Engineer: The target is the HTH-type transcriptional repressor GlcR from Actinomycetes, possibly a single domain of it: MVITHAIPIAGRLSGNPHIALQILGGRVRGLTQAAVGQSTVEAASRLRPDIAFVGANGIHATFGLSTPDPEEAAVKAAFVTSARRVVVLADSSKLDAETLVQFAALKDVDTVITDHEPSEELSAALAEAGVDVVIA

The starting design is a 93-residue minibinder: QEEEEEEEIEELVSLVLAFLELDPDEEAREEVLRKIVKEHFPDISEKIIDFLVAIMKEVLKIIKKAKDDDDDDDDELIIVIADIDDSFKFKAQ

In silico complex, binder last:
């Protein structure tokens, strides 16, 4: 089963008969085309997914995982808290970056998938937090 | 025939998840996944394919752990895909 609040993902998966799909609704942000708001956060918080794939706009040694929008951050935080494993997807331009709102500490993440090795400082912080780094 | 446009990585991740209903031999699945993705999206970059392979490997770790538990044969894998947005761009501009 796939659960998503992102409209593009839901749209693509709804036509696939091999995938059970659940959509988490809410107010859709035009920029991200994903549902946000308190009802979305509450729905995400009531789940216990086996794995969550979550994007990040910043991965920083001390500030952790961040995104620019508070409502997006709240939904991401709910997925991080509820899931059994957390995998963060971010390209290397997000490494050592900070944006407005933290949604998770490094210790809340199991794996980061990125496209370039992190700096020495960030690599050390990820290792200290127990985060596995996959270079794709 | 019509060329398929590159889509958001979120859609490609969904395709990978549909593929993972098979028994895991991680290395064989990687080769098969790469072939299937290139057949469906012939213009897709290798960097995107490498990301999909990495995502597949993370899902397979969960499936393998679940199979090591004795009572997991009927359990459905529940996967959340949150918004990825700008989080992974293959054009760093």
């Amino acid at each position: 089963m796939v659960i998503t609040h992102a409209i593009p993902i839901a749209g693509r998966l709804s036509g696939n008969p091999h995938i059970a799909l659940q959509i988490l609704g809410g107010r859709v942000r035009g920029l991200t085309q994903a549902a946000v708001g308190q009802s979305t956060v509450e729905a995400a918080s009531r789940l216990r997914p086996d794995i969550a794939f979550v994007g990040a706009n910043g991965i920083h040694a001390t500030f952790g995982l961040s995104t620019p929008d508070p409502e997006e951050a709240a939904v991401k935080a709910a997925f991080v808290t509820s899931a059994r494993r957390v995998v963060v997807l971010a390209d290397s331009s997000k490494l050592d970056a900070e944006t407005l709102v933290q949604f998770a500490a490094l210790k809340d993440v199991d794996t980061v998938i990125t496209d370039h090795e992190p700096s020495e400082e960030l690599s050390a912080a990820l290792a200290e937090a127990g985060v596995d780094v996959v270079i794709a | 025939q019509e060329e398929e446009e590159e889509e958001e990585i979120e859609e490609l991740v969904s395709l990978v998840l549909a593929f993972l209903e098979l028994d895991p031999d991680e290395e064989a699945r990687e080769e098969v996944l790469r072939k299937i993705v290139k057949e469906h999206f012939p213009d897709i970059s290798e960097k995107i394919i490498d990301f999909l392979v990495a995502i597949m490997k993370e899902v397979l770790k969960i499936i393998k752990k679940a199979k090591d538990d004795d009572d997991d044969d009927d359990d459905e894998l529940i996967i959340v895909i949150a918004d990825i947005d700008d989080s992974f761009k293959f054009k760093a501009q």

Where do they meet?

Analyst: The binder's strand, Ile78 to Leu81 or Ile81 in the sequence, pairs through its backbone with target Met1 to Ile3 on one side and Asp50 to Phe53 on the other. Binder helix 1 lies against target Ile9, Arg12 and Leu13, helix 3 covers Phe53 and Ile113, and the tail loop reaches Asp91 and Lys94. All structures and binding effects here are computed, not measured.

Engineer: The first mutant has S14I and D83N. Binder Ser14 touches target Leu13, and Asp83 sits near target Glu72. Is the effect on affinity enhancing, neutral or detrimental?

Analyst: Enhancing, by prediction, so this becomes the baseline, the design to beat. Ile14 packs against target Ile9, and Asn83 keeps a backbone hydrogen bond to target His5 without the like-charge pairing. Either edit could be responsible.

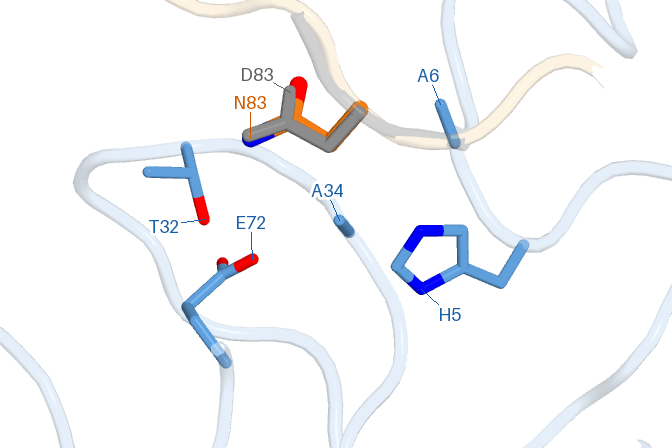
D83N near target His5, Ala34 and Glu72, with the old side chain gray, the new one orange and target residues blue. These views use one predicted model apiece and draw its polar contacts as dashes; the discussion ignores those that don't recur across predictions.

Engineer: Now D70M, V80I, I81L and I84M. Binder Asp70 has no steady partner, Val80 touches target Ile3 and Phe79, Ile81 touches Val2 and Ile9, and Ile84 touches Leu89. True or false: this mutant binds less tightly than the baseline.

Analyst: False; it is predicted to bind more tightly, and all four edits stay. Ile80 keeps the same partners and Met70 grazes target Asp50. Leu81 and Met84 both reach target Phe53, and Met84 adds Val54, so fuller hydrophobic packing may explain the gain.

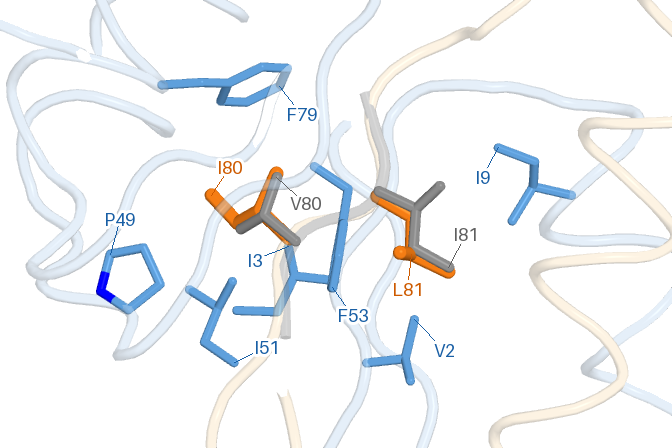
V80I and I81L among target Ile3, Ile9, Phe53 and Phe79.

Engineer: Binder Ile78 packs on target Ile3 and Pro49. Does I78T strengthen the hold?

Analyst: No, predicted binding stays roughly level, and the baseline stands. Thr78 trades target Ile3 for Met1 and adds hydrogen bonds to Asp50, perhaps offsetting lost hydrophobic surface.

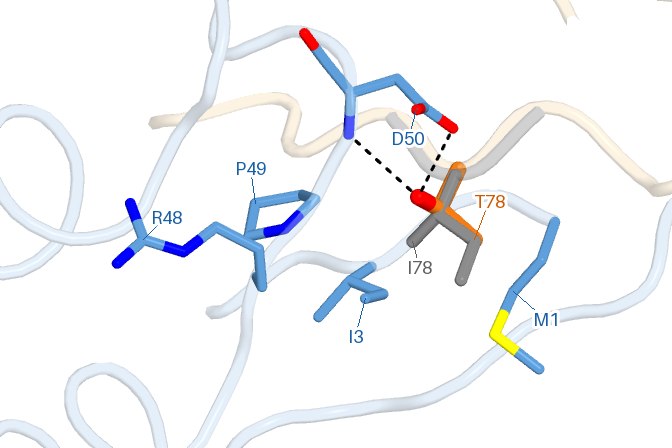
I78T beside target Met1, Ile3, Pro49 and Asp50.

Engineer: Binder Ala18, in helix 1, only brushes target Leu13. Will the target be bound less tightly after A18E?

Analyst: No, more tightly in the model, and the edit is kept. Glu18 forms a salt bridge with target Arg12 and a hydrogen bond with Asn16. Its length and charge probably reach polar partners that alanine cannot.

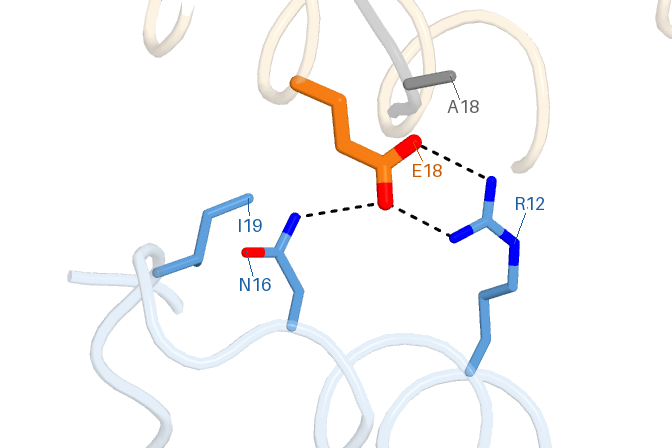
A18E near target Arg12 and Asn16, with the old binder superimposed on the new pose.

Engineer: Binder Leu17 grazes target Val2 and Ile19, while Ile80 sits among Ile3, Pro49, Ala52 and Phe79. Would L17A with I80V hurt?

Analyst: Yes, the pair is predicted to hurt and is dropped. Ala17 touches target Leu13 and Val80 keeps its partners, but binder Glu18 loses its bond to target Asn16. Smaller side chains may fit more loosely.

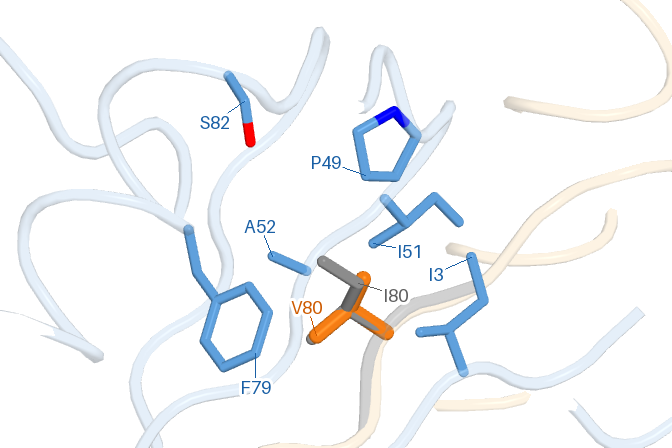
I80V among target Ile3, Pro49, Ala52 and Phe79.

Engineer: Take E11A, A66P, L81Q and F88L. Binder Glu11 pairs with target Arg12, Ala66 touches Ile51 and Arg85, Leu81 touches Ile9, and Phe88 rests on Leu89 to Asp91 and Ile113 to Asp115. How would you classify the effect?

Analyst: Strongly detrimental in prediction, so none stays. No reliable bound structure emerges, leaving the new contacts unknown. A proline in helix 3 and a polar group on a hydrophobic face are both plausible causes.

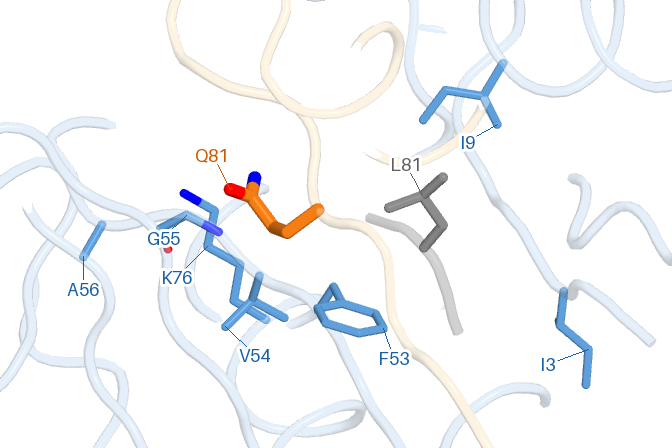
L81Q near target Ile3, Ile9 and Phe53, with the mutant superimposed on the earlier design's pose.

Engineer: Binder Asp86 hydrogen-bonds to target Asn57 and, through its backbone, Lys94. True or false: D86E loosens binding.

Analyst: True, as modelled, so aspartate stays. Glu86 keeps the Lys94 bond but loses Asn57, probably because the extra carbon misplaces its carboxylate.

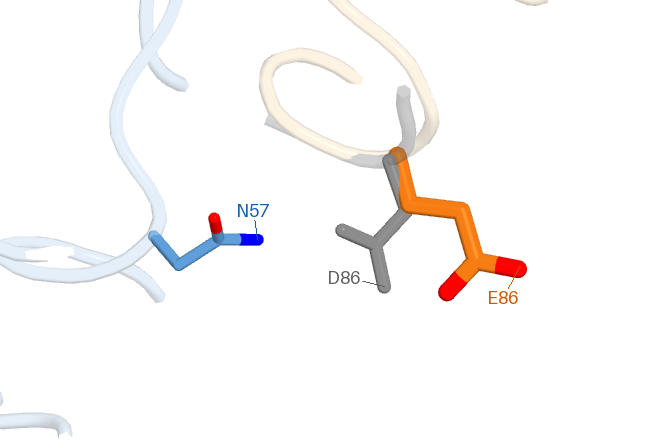
D86E beside target Asn57.

Engineer: Binder Glu11 pairs with target Arg12, and Leu81 packs on Ile9. Do E11Y and L81S strengthen binding?

Analyst: No, predicted binding gets far weaker, and both are dropped. Tyr11 touches target Pro8 instead, and Ser81 keeps only backbone bonds. Losing a salt bridge and hydrophobic packing together probably costs the grip.

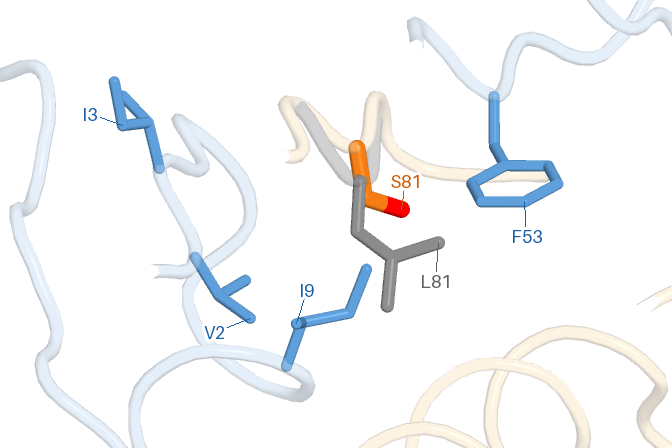
L81S near target Val2, Ile3, Ile9 and Phe53.

Engineer: Consider F51Y, I78F, I80Y and F88D. Binder Phe51 touches target Asp115 and Ala136, Ile78 and Ile80 share Ile3 and Pro49, and Phe88 covers the Leu89 and Ile113 patch. Will the target be held less tightly?

Analyst: Yes, by prediction, so the baseline stands. Tyr51 hydrogen-bonds to target Asp115, Phe78 adds Met1, and Tyr80 reaches Ala44 and Leu47. But Asp88 leaves its patch for target Leu31, which may outweigh those additions.

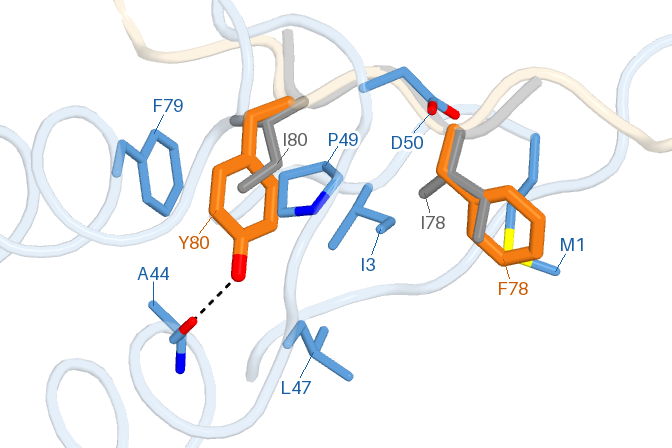
I80Y and I78F near target Met1, Ile3, Ala44, Leu47 and Pro49.

Engineer: Binder Lys65 grazes target Arg85, Leu81 touches Ile9, Met84 touches Phe53, Val54 and Leu89, and Phe88 fills its patch. Would K65Y, L81W, M84L and F88V hurt?

Analyst: Yes, they are expected to, and none is kept. Tyr65 still grazes target Arg85 and Trp81 adds Phe53, but Leu84 retains only Val54, and Val88 only Leu89 and Ala90. Binder Glu18 also loses both partners, so the cost is probably shared.

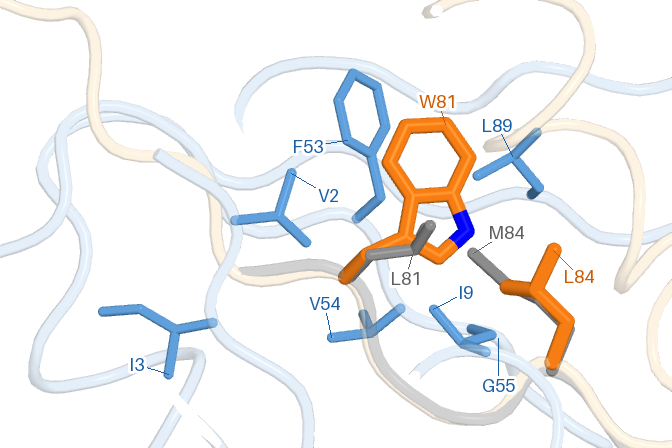
L81W and M84L near target Ile9, Phe53, Val54 and Leu89.

Engineer: Binder Glu58, in helix 3, packs on target Val134. Is E58A enhancing, neutral or detrimental?

Analyst: Enhancing, in the prediction, and it joins the baseline. Ala58 only brushes target Ile113 and Val134, while binder Asp69 gains contact with target Arg85. The benefit may come from taking a charge off a hydrophobic surface.

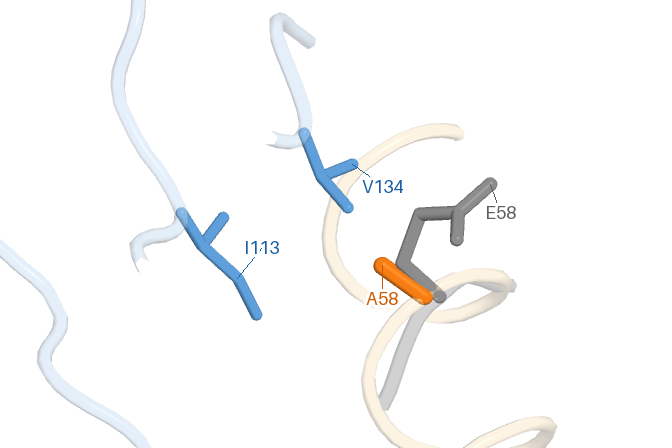
E58A beside target Ile113 and Val134.

Engineer: Now I14L, E18K, V59A and F88Y. Binder Ile14 touches target Arg12 and Leu13, Glu18 holds Arg12 and Asn16, Val59 touches Phe53, and Phe88 occupies its patch. True or false: this mutant binds less tightly.

Analyst: True, far less tightly as computed, so it is dropped. Leu14 loses target Leu13, Ala59 still touches Phe53, and Tyr88 keeps only Asp91. Lys18 has no steady partner, plausibly because target Arg12 repels it, though no edit is isolated.

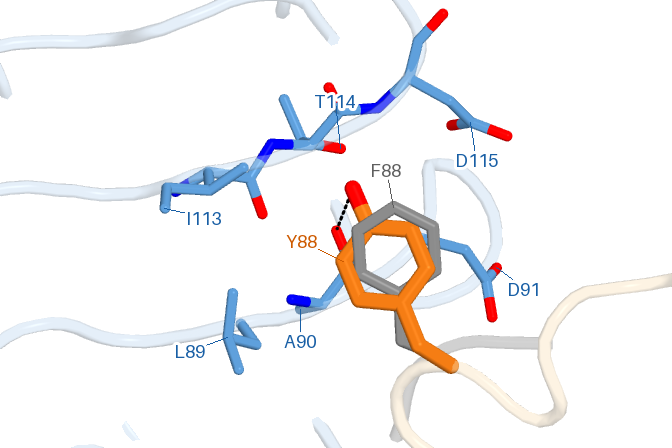
F88Y near target Leu89, Asp91, Ile113 and Asp115.

Engineer: Binder His40, in helix 2, has no steady target contact. Does H40E strengthen the hold?

Analyst: No, predicted binding weakens, so histidine stays. Glu40 gains a salt bridge with target Arg12, but binder Glu18 loses its bond to target Asn16. Another acid may crowd an arginine already served by binder Glu11 and Glu18.

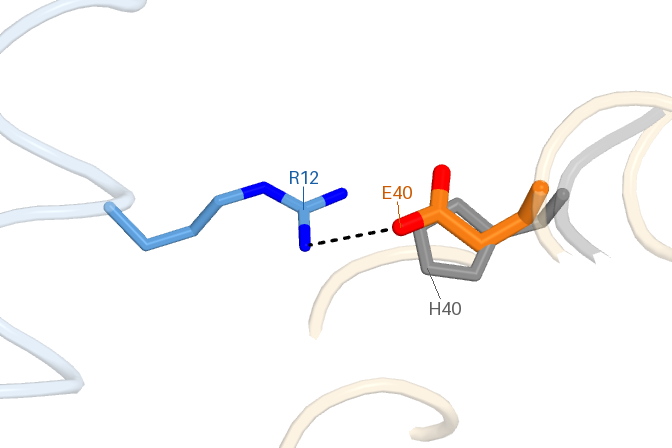
H40E beside target Arg12.

Engineer: Binder Ile80 contacts target Ile3, Pro49, Ala52 and Phe79, and Phe88 spans Leu89 to Asp115's patch. Will binding be looser after I80V and F88R?

Analyst: Yes, much looser in the model, and neither stays. Val80 loses target Ile3, and Arg88 leaves the patch, barely reaching Pro8. Losing the ring is the likelier cause, since the earlier mutant carrying Val80 suffers less.

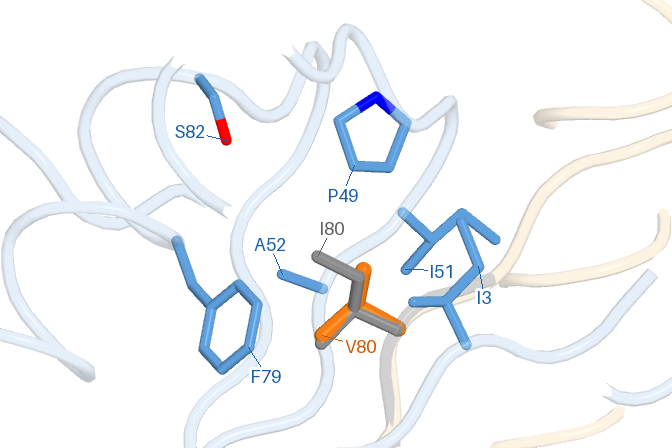
I80V near target Ile3, Pro49, Ala52 and Phe79.

Engineer: Binder Ala54 touches target Ala136. Would A54S hurt?

Analyst: No, likely no real effect on predicted binding, and the baseline stands. Ser54 keeps that contact, so a small hydroxyl seems tolerated.

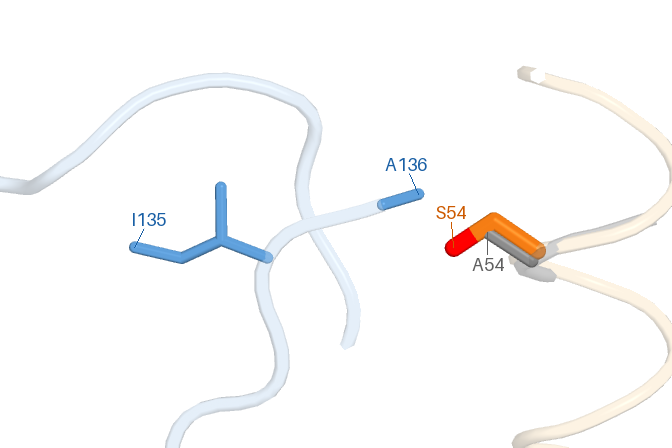
A54S beside target Ile135 and Ala136.

Engineer: Take I55L, I79L, I80F and D85G. Binder Ile55 touches target Ile113 and Ala136, Ile79 touches Ile51 and Phe53, Ile80 lies against Ile3 and Phe79, and Asp85 touches Thr32. Enhancing, neutral or detrimental?

Analyst: Detrimental, by prediction, so all are dropped. Phe80 adds target Ala44 and Leu47, but Leu55 loses Ile113, Leu79 loses Ile51, and Gly85 has no steady contact. Isoleucine's branching may fit better, and glycine may loosen the loop.

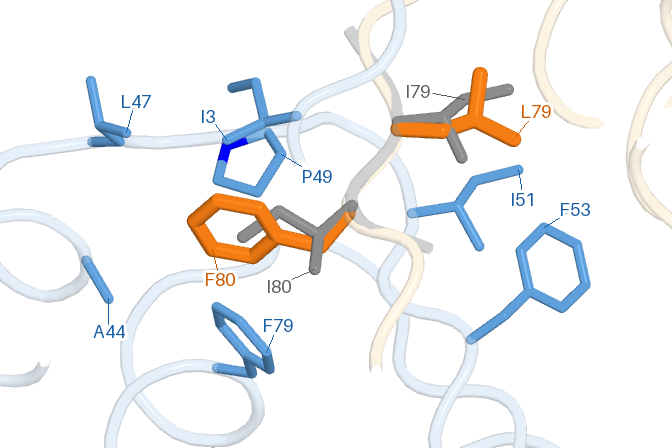
I80F and I79L near target Ala44, Leu47, Ile51 and Phe53.

Engineer: Binder Asp86 still bonds to target Asn57 and Lys94. True or false: D86E weakens binding on the present baseline.

Analyst: True, as predicted, so it is not kept. Glu86 gains a salt bridge with target Lys76, but approaches the like charge of Glu72 and again loses Asn57. The shorter acid appears to fit better.

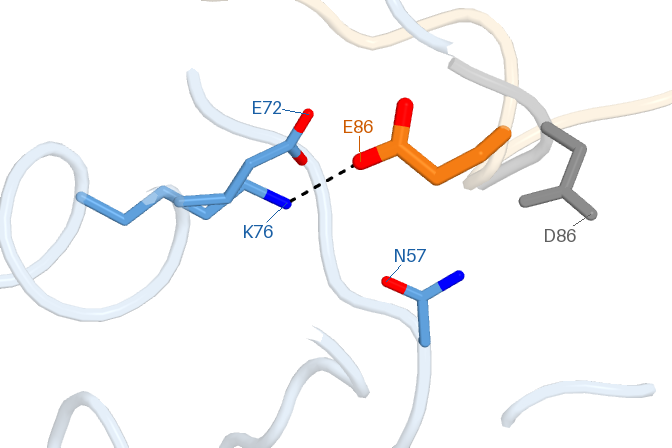
D86E near target Asn57, Glu72 and Lys76.

Engineer: Binder Glu21 touches target His18, Lys65 sits near the like-charged Arg85, Ile80 has hydrophobic neighbors, and Asn83 touches Ala34. Do E21D, K65A, I80E and N83A strengthen binding?

Analyst: No, modelled binding gets weaker, and the baseline stands. Asp21 and Ala83 lose those side-chain contacts, while Ala65 grazes target Arg85. Glu80 keeps its neighbors, but burying a charge there is probably costly.

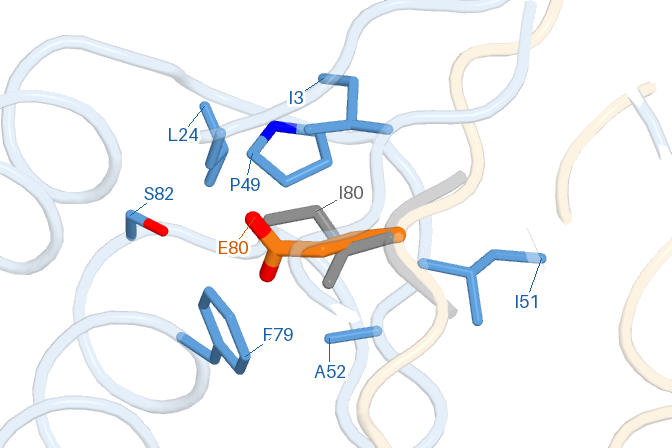
I80E among target Ile3, Pro49, Ala52 and Phe79.

Engineer: Binder Ile62 packs on target Val87 and Thr111. Will the target be bound less tightly after I62V?

Analyst: No, about equally tightly in prediction, so isoleucine stays. Val62 keeps both contacts, suggesting the extra methyl group matters little.

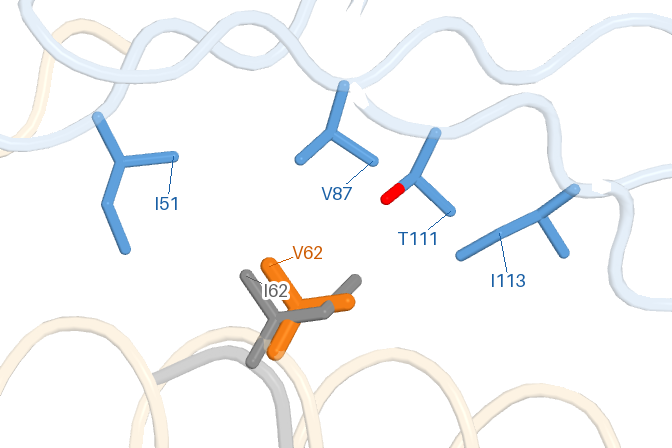
I62V near target Val87, Thr111 and Ile113.

Engineer: Which design comes out best?

Analyst: The one carrying S14I, A18E, E58A, D70M, V80I, I81L, D83N and I84M, predicted to bind far better than the start, with a confidently modelled interface: QEEEEEEEIEELVILVLEFLELDPDEEAREEVLRKIVKEHFPDISEKIIDFLVAIMKAVLKIIKKAKDDMDDDDDELIIILANMDDSFKFKAQ

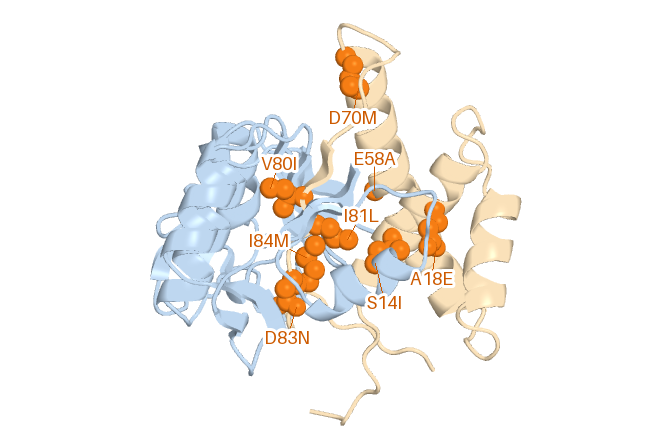
The final complex, with the target pale blue, the binder pale orange and side chains that differ from the start as orange spheres.

Engineer: So what does this target want?

Analyst: The predictions favor a binder strand paired on both edges, with medium-sized hydrophobic side chains at 79 to 81, though position 78 accepts threonine. They favor Met84 against target Phe53, Val54 and Leu89, and Phe88 across the Leu89 and Ile113 patch. Every mutant replacing that ring fares worse, although always alongside other edits.

On the polar side, they favor binder Glu11 and Glu18 at target Arg12, and the short Asp86 at target Asn57. Helix 3 does better with alanine than glutamate at 58, and tolerates small changes at 54 and 62. The predictions argue against a further acid at 40, a longer one at 86 and, less certainly, polar or charged side chains at 80, 81 and 88. A new salt bridge need not help when an existing hydrogen bond is lost with it.